# Substitutions in an antibody Fv against an Acinetobacter DUF1496 domain-containing protein

The starting antibody Fv covers a surface of strands and loops on a DUF1496 domain-containing protein from Acinetobacter, where positively charged side chains lie alongside aromatic and small polar ones. All structures and outcomes here come from computation rather than measurement.

Target sequence, possibly a single domain of the protein: MMLGLIIFSPMAHAKNETWLAGTRYKGQLTIPMGNQTLLWKCNGSVCRVSGSFTHTLSLEACQALVKRTGPLRFFKNTQGKIWTYNSKELAECNKTAR

Starting design: VH: QVQLQESGPGLVKPSETLSLTCTVSGFSVKEYDWHWVRQAPGKGLEWLGVIFTEGDTFYNTPFTSRLTISVDTSKNQFSLKLSSVTAADTAVYYCARPDVDDGDHWGQGTLVTVSS VL: EIVLTQSPDFQSVTPKEKVTITCRASQSVKKYLHWYQQKPDQSPKLLIKHASESASGIPSRFSGSGSGTDFTLTINSLEAEDAATYYCQQDYYDPLTFGQGTKLEIK

Computed backbone of the complex, before any changes:
Amino acid sequence: MMLGLIIFSPMAHAKNETWLAGTRYKGQLTIPMGNQTLLWKCNGSVCRVSGSFTHTLSLEACQALVKRTGPLRFFKNTQGKIWTYNSKELAECNKTAR
Amino acid sequence: QVQLQESGPGLVKPSETLSLTCTVSGFSVKEYDWHWVRQAPGKGLEWLGVIFTEGDTFYNTPFTSRLTISVDTSKNQFSLKLSSVTAADTAVYYCARPDVDDGDHWGQGTLVTVSS
Amino acid sequence: EIVLTQSPDFQSVTPKEKVTITCRASQSVKKYLHWYQQKPDQSPKLLIKHASESASGIPSRFSGSGSGTDFTLTINSLEAEDAATYYCQQDYYDPLTFGQGTKLEIK
């Protein structure tokens, strides 16, 4: 069993990753998610957050955001993963939108 | 202070590409999403699409195969290209920043006629 | 796509009368429903945002109400300058959509 690799994998997750969400919300939003607090910066076109995340998109993060912003037009990362308005994931996220 | 002004040819032949440019003054084109809306003579307003600050686009369903919206940050402009036009594409075309909470802005509109 | 249906399509009105225009959405847009005024050869002008909030500089005779699927624009004492076409517009979900318009003329 490669326990040392597993331990270093959690420590290696402390790398920059960026999520982007299409929305007209403007301002900053501090949103708790699990044991993290996400600081979203929204310019009236896109909200962005950077931090130590996994490379995937988070339904929990999306749902927490849309409760403040309203429905999203897209939710994506900088590594090629995107949920568009036609995706099951974005549709599920937007069900909780304000 | 923010101003939007459409420019481009007023006459386009069928099957060709309609190309319009919107010049933005008083605000940086890369700092907000930008929209195109059109209005056929005697008809209502039709939303065409948007480009976001990170370069993502969303086009209304009838236009997904023919429409391209792009940004030129060096000229502070964004543009519309609509390929394979027909007489049904004859309309007044508006560029817009339709943010109801942050100063809703529209250009004056430019008539484009599609005719032989 | 959310379809917005306005009523009436056209109305000829006497000055100082109250005018009511309705907009029905094919599914809920919550409060993300806005009203625009468009005069001949002009760009649309925002009147009411978020169902009931007046835009900057809009006369108090214009008011809006509703939420969800049923919305109303009211002009409480029509003036000659209010002759225009009125559009509801939603931005709750893409694509953004407009109602077909309501044209008001002065008798």
């Amino acid at each position: 069993m490669m326990l040392g690799l597993i331990i270093f994998s959690p420590m290696a997750h402390a790398k920059n990753e960026t999520w982007l969400a299409g929305t007209r919300y403007k301002g900053q939003l501090t949103i708790p998610m699990g044991n993290q607090t996400l600081l979203w910066k929204c310019n009236g076109s896109v909200c962005r957050v950077s931090g130590s995340f996994t490379h995937t998109l988070s339904l929990e993060a999306c749902q927490a955001l849309v409760k403040r912003t309203g429905p999203l037009r897209f939710f994506k990362n900088t590594q090629g993963k995107i949920w568009t308005y036609n995706s099951k994931e974005l549709a599920e996220c937007n069900k909780t939108a304000r | 202070q923010v101003q939007l002004q459409e420019s481009g040819p007023g006459l386009v032949k069928p099957s060709e590409t309609l190309s319009l440019t919107c010049t933005v003054s008083g605000f940086s084109v890369k700092e907000y999403d930008w929209h195109w809306v059109r209005q056929a003579p005697g008809k209502g307003l039709e939303w065409l699409g948007v480009i976001f600050t990170e370069g993502d686009t969303f086009y209304n369903t009838p236009f997904t195969s023919r429409l391209t919206i792009s940004v030129d940050t060096s000229k502070n402009q964004f543009s519309l290209k609509l390929s394979s036009v027909t007489a049904a594409d004859t309309a007044v075309y508006y560029c817009a920043r339709p943010d109801v909470d942050d100063g809703d802005h529209w250009g004056q509109g430019t008539l484009v006629t599609v005719s032989s | 796509e959310i379809v917005l249906t306005q009523s009436p399509d056209f109305q000829s009105v006497t000055p100082k009368e109250k005018v009511t225009i309705t907009c029905r959405a094919s599914q809920s847009v919550k409060k993300y429903l806005h009203w625009y005024q468009q005069k001949p050869d002009q760009s649309p002008k925002l009147l009411i945002k978020h169902a009931s909030e007046s835009a900057s500089g809009i006369p108090s005779r214009f008011s809006g109400s509703g939420s969800g699927t049923d919305f109303t624009l009211t002009i409480n004492s029509l003036e000659a300058e209010d002759a225009a076409t009125y559009y509801c517009q939603q931005d709750y979900y893409d694509p953004l959509t407009f109602g077909q318009g309501t044209k008001l003329e002065i008798k």

Numbering is sequential along each chain and follows no antibody scheme. Binder residues are marked VH or VL. Each candidate is made from and compared with the parent sequence, the best design up to that point.

## VH T53Q

VH T53, in CDR-H2, hydrogen-bonds to target N43 and meets target S45 through packing and a backbone hydrogen bond. With T53Q, predicted binding comes out far weaker than for the parent sequence. No reliable pose emerges, but glutamine may be too long to reproduce threonine's close polar fit.

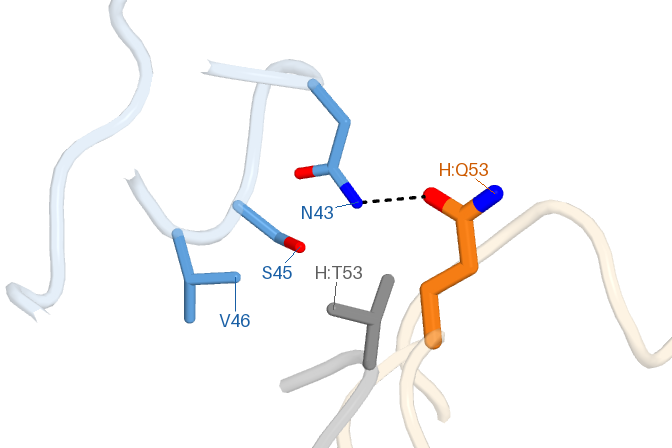
VH T53Q is shown with the old side chain in gray, the new one in orange, and target N43, S45 and V46 in blue. Each close-up shows one of several predicted models, with close polar atoms joined by dashes; the text goes by what most predictions agree on, which may be fewer bonds.

## VL D94R

VL D94, in CDR-L3, rests against target R73 and forms a salt bridge with it. When D94R reverses the charge, modelled binding worsens sharply. The new contacts are uncertain, although repulsion between the two arginines is a plausible cause.

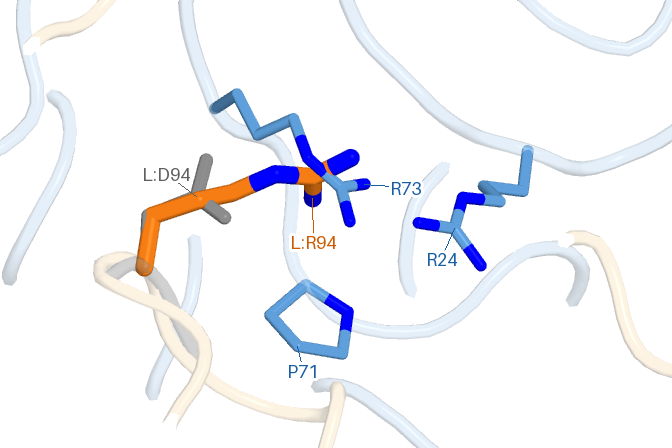
VL D94R is laid onto the parent pose beside target R24, P71 and R73.

## VL D94F

D94F replaces the same aspartate, the partner of target R73, with a nonpolar aromatic ring. The computed verdict on this candidate is strongly detrimental. The Fv cannot be placed with confidence, and the ring apparently fails to compensate for the salt bridge in this parent sequence.

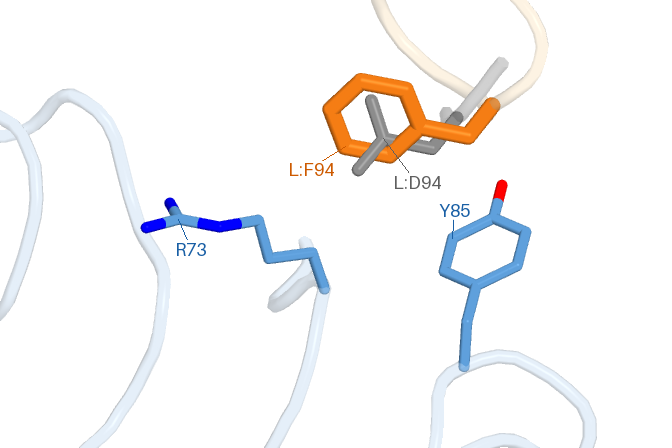
VL D94F appears with target R73 and Y85.

## VH D33W

VH D33, in CDR-H1, lies against target S45. The D33W variant's engagement with the target is expected to fade markedly. Its pose is unresolved, but a bulky indole may fit poorly against a loop that accommodates a short, polar aspartate.

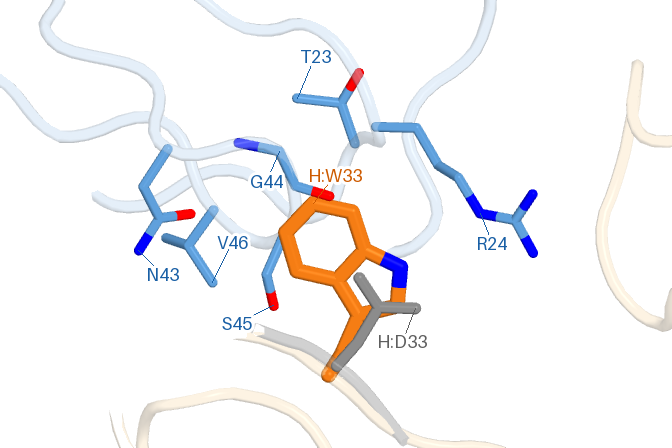
VH D33W is overlaid on the parent pose near target T23, R24 and N43 through V46.

## VL D94Q

D94Q puts a longer, neutral amide in place of the carboxylate paired with target R73. With this substitution, predicted binding comes out much weaker than for the parent sequence. There is no dependable structure to inspect, though the result suggests that polarity alone cannot replace the charge pair.

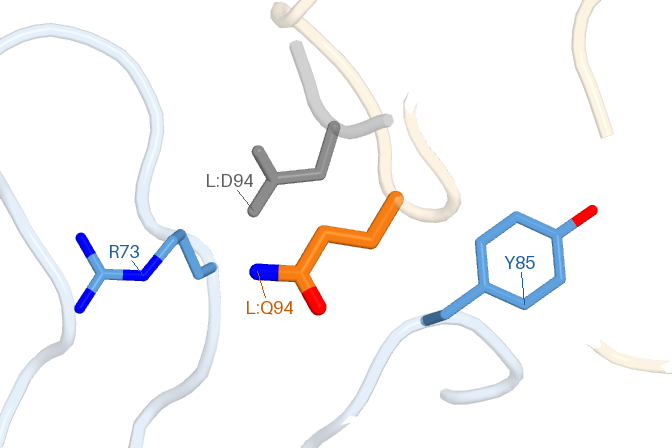
VL D94Q is drawn alongside target R73 and Y85.

## VL Y32D

VL Y32, in CDR-L1, only grazes target T69, G70 and R98. The modelled consequence of Y32D is that binding worsens greatly, and no trustworthy pose remains. Such light contacts do not explain so large a loss; the ring may help support the neighbouring binder loops.

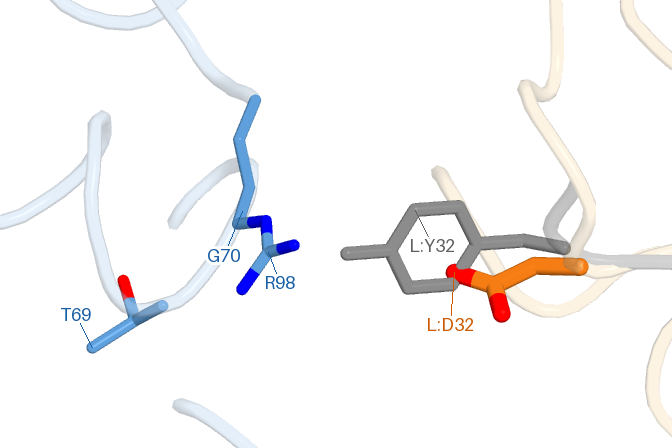
VL Y32D is shown near target T69, G70 and R98.

## VH F52L

VH F52, in CDR-H2, presses against target R73 and F74, and F52L exchanges its ring for a smaller, branched hydrophobic group. The computed verdict is beneficial, and this candidate becomes the parent sequence.

Leucine retains the contact with target F74 as the pose shifts. VH F58 reaches target I82, VH D99 forms a salt bridge with target R24, and framework residue VL E1 gains a backbone hydrogen bond to target Y85. In exchange, VH T53 loses its packing and backbone hydrogen bond with target S45, and VH E54 leaves target L20. The smaller side chain probably lets the Fv settle into a better overall fit.

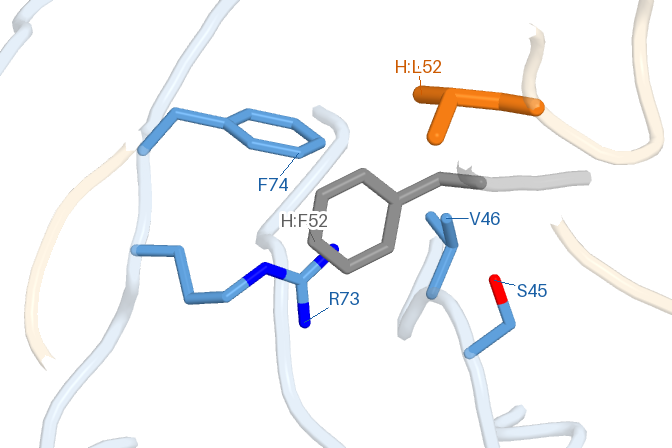
VH F52L appears with target S45, V46, R73 and F74.

## VH D33F

In the shifted pose, VH D33 both touches and hydrogen-bonds to target S45. The D33F variant's engagement is predicted to fade steeply. Its contacts cannot be assigned reliably, but phenylalanine, like tryptophan, adds bulk and removes the carboxylate, and either change may be costly.

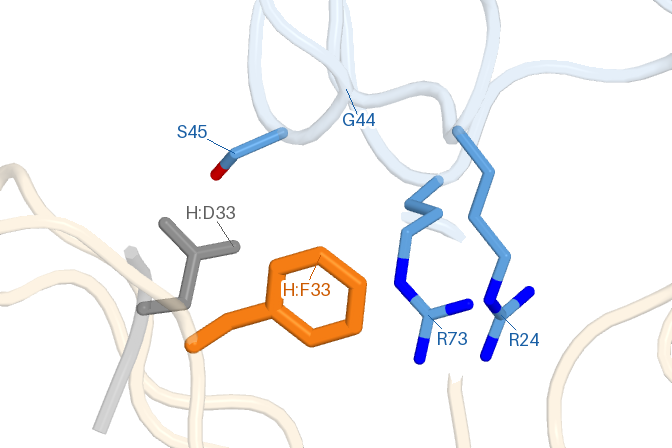
VH D33F is drawn with target R24, G44, S45 and R73.

## VL D94Y

VL D94 now holds target R73 through packing, a salt bridge and a hydrogen bond between their backbones. With D94Y, predicted binding comes out stronger than for the parent sequence, and the substitution is carried forward.

Tyrosine lies against both target R73 and F74. VL D91 gains a salt bridge and a backbone hydrogen bond to target R73, and VH T53 again meets target S45. The ring plausibly broadens the packing while another aspartate takes over the charge pairing. The contrast with D94F could reflect the hydroxyl or the pose that accompanies VH F52L, since the two rings are tested in different parent sequences.

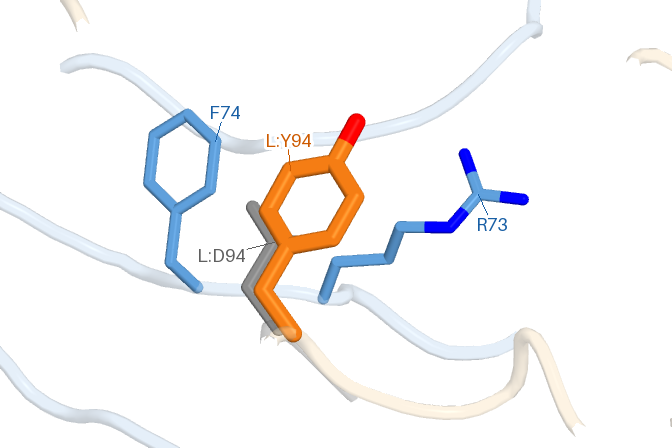
VL D94Y is shown beside target R73 and F74.

## VL Y94N

Y94N replaces the ring spanning target R73 and F74 with a small amide. As a result, modelled binding worsens severely. The pose is indeterminate, but asparagine presumably supplies neither tyrosine's broad surface nor aspartate's charge.

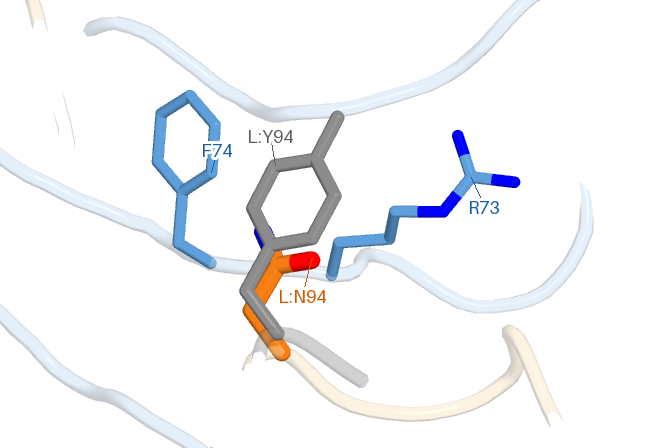
VL Y94N is superimposed on the parent pose with target R73 and F74.

## VH D33S

VH D33 hydrogen-bonds to target S45, and D33S makes the side chain shorter and neutral. The computed verdict is detrimental. Serine makes only glancing contact with target S45, and VH T53 no longer rests on that residue. Together with the aromatic candidates, this suggests that aspartate has a suitable combination of reach and polarity.

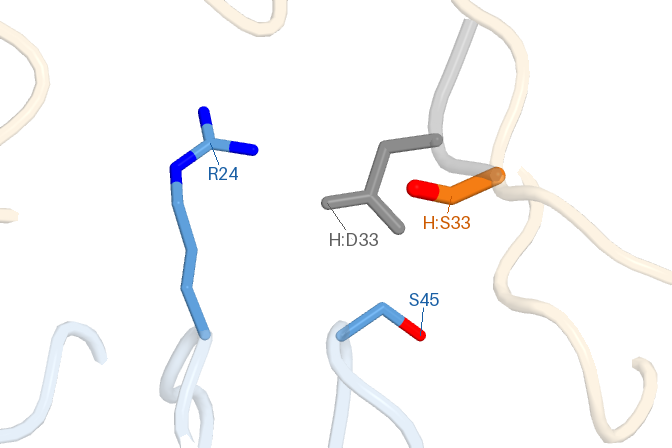
VH D33S appears near target R24 and S45.

## VL P95W

VL P95, in CDR-L3, sits against target Y85. The P95W variant's engagement with the target is expected to fade. Tryptophan still meets target Y85, so the contacts leave the decline unexplained. Proline's restricted backbone may help shape the loop.

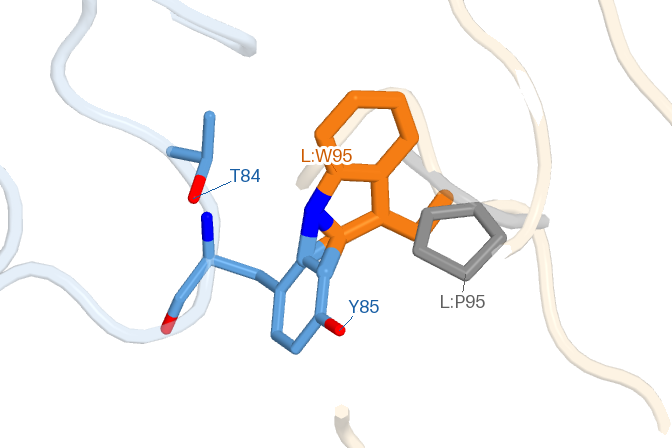
VL P95W is drawn beside target T84 and Y85.

## VL Y32G

VL Y32 now leans on target P71, and Y32G removes its side chain. With this substitution, predicted binding comes out far weaker than for the parent sequence. No convincing pose is obtained. As with Y32D, the likely cost is the missing ring, whether it serves mainly as a contact or as loop support.

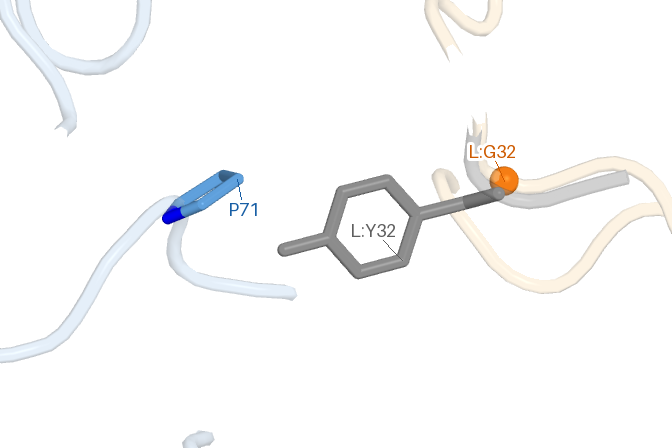
VL Y32G is laid onto the parent pose next to target P71.

## VH P98L

VH P98, in CDR-H3, only brushes target R24 at this stage. The modelled consequence of P98L is that binding improves, and the substitution joins the parent sequence. Leucine makes no persistent target contact, so direct interactions do not account for the gain. Altered loop flexibility or packing within the Fv may contribute.

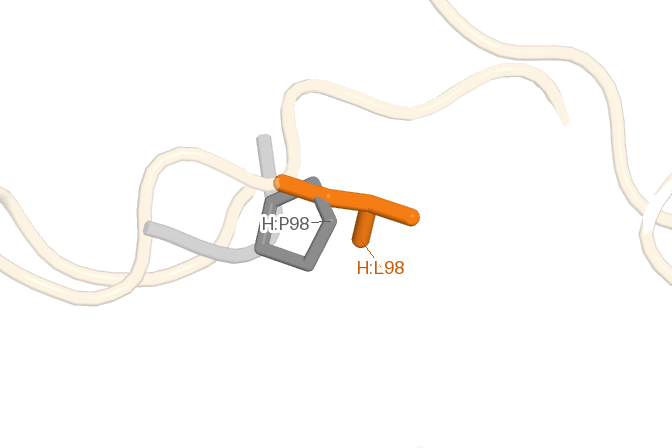
VH P98L is shown with no target residue close enough to be drawn.

## VL Y94D

VL Y94 covers target R73 and F74, and Y94D restores the starting aspartate. The computed verdict is strongly detrimental, with no well-defined pose. Although aspartate outranks several alternatives in the starting design, the interface containing VH L52 and VH L98 appears to depend on tyrosine's packing.

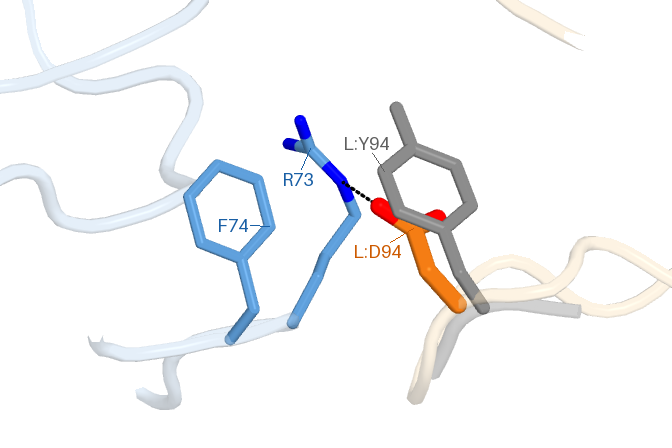
VL Y94D appears with target R73 and F74.

## The design with VH F52L, VH P98L and VL D94Y

The best design carries these three substitutions and is predicted to bind far better than the start. Confidence in its modelled interface is moderate.

Final design: VH: QVQLQESGPGLVKPSETLSLTCTVSGFSVKEYDWHWVRQAPGKGLEWLGVILTEGDTFYNTPFTSRLTISVDTSKNQFSLKLSSVTAADTAVYYCARLDVDDGDHWGQGTLVTVSS VL: EIVLTQSPDFQSVTPKEKVTITCRASQSVKKYLHWYQQKPDQSPKLLIKHASESASGIPSRFSGSGSGTDFTLTINSLEAEDAATYYCQQDYYYPLTFGQGTKLEIK

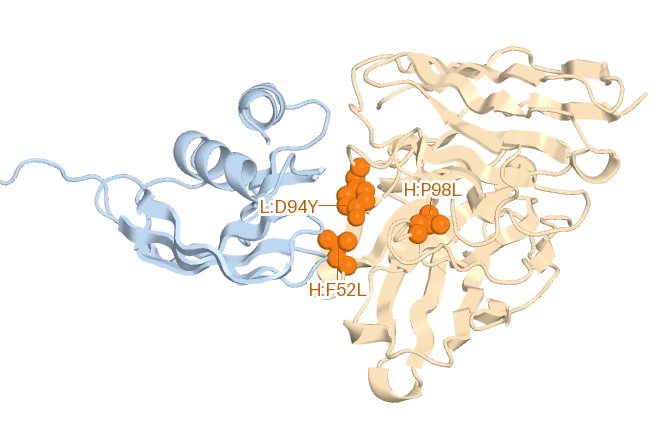
The whole final complex shows the target in pale blue, the binder in pale orange and the side chains that differ from the start as orange spheres.

## What the predictions favor

The predictions favor hydrophobic and aromatic packing around target R73 and F74. Leucine is preferred to phenylalanine at VH 52, against target F74, and with that leucine present, tyrosine is preferred at VL 94, across both target residues. VL 32 favors its tyrosine against target P71, and VL 95 its proline against target Y85. At the target loop bearing N43 and S45, short hydrogen-bonding side chains fare best, namely aspartate at VH 33 and threonine at VH 53. Leucine at VH 98 seems to help indirectly.

Other positions contribute in the final model but are not tested by substitution. VH D56, VH D99 and VL D91 pair with target K76, R24 and R73, respectively, while VH F58, VL Y92 and VL Y93 extend the aromatic surface.

The predictions disfavor large rings or serine at VH 33, glutamine at VH 53, tryptophan at VL 95 and loss of the ring at VL 32. At VL 94, arginine, glutamine and phenylalanine fare poorly in the starting design, as do asparagine and aspartate in place of tyrosine later, so this position is best judged together with the pose and the residues around it.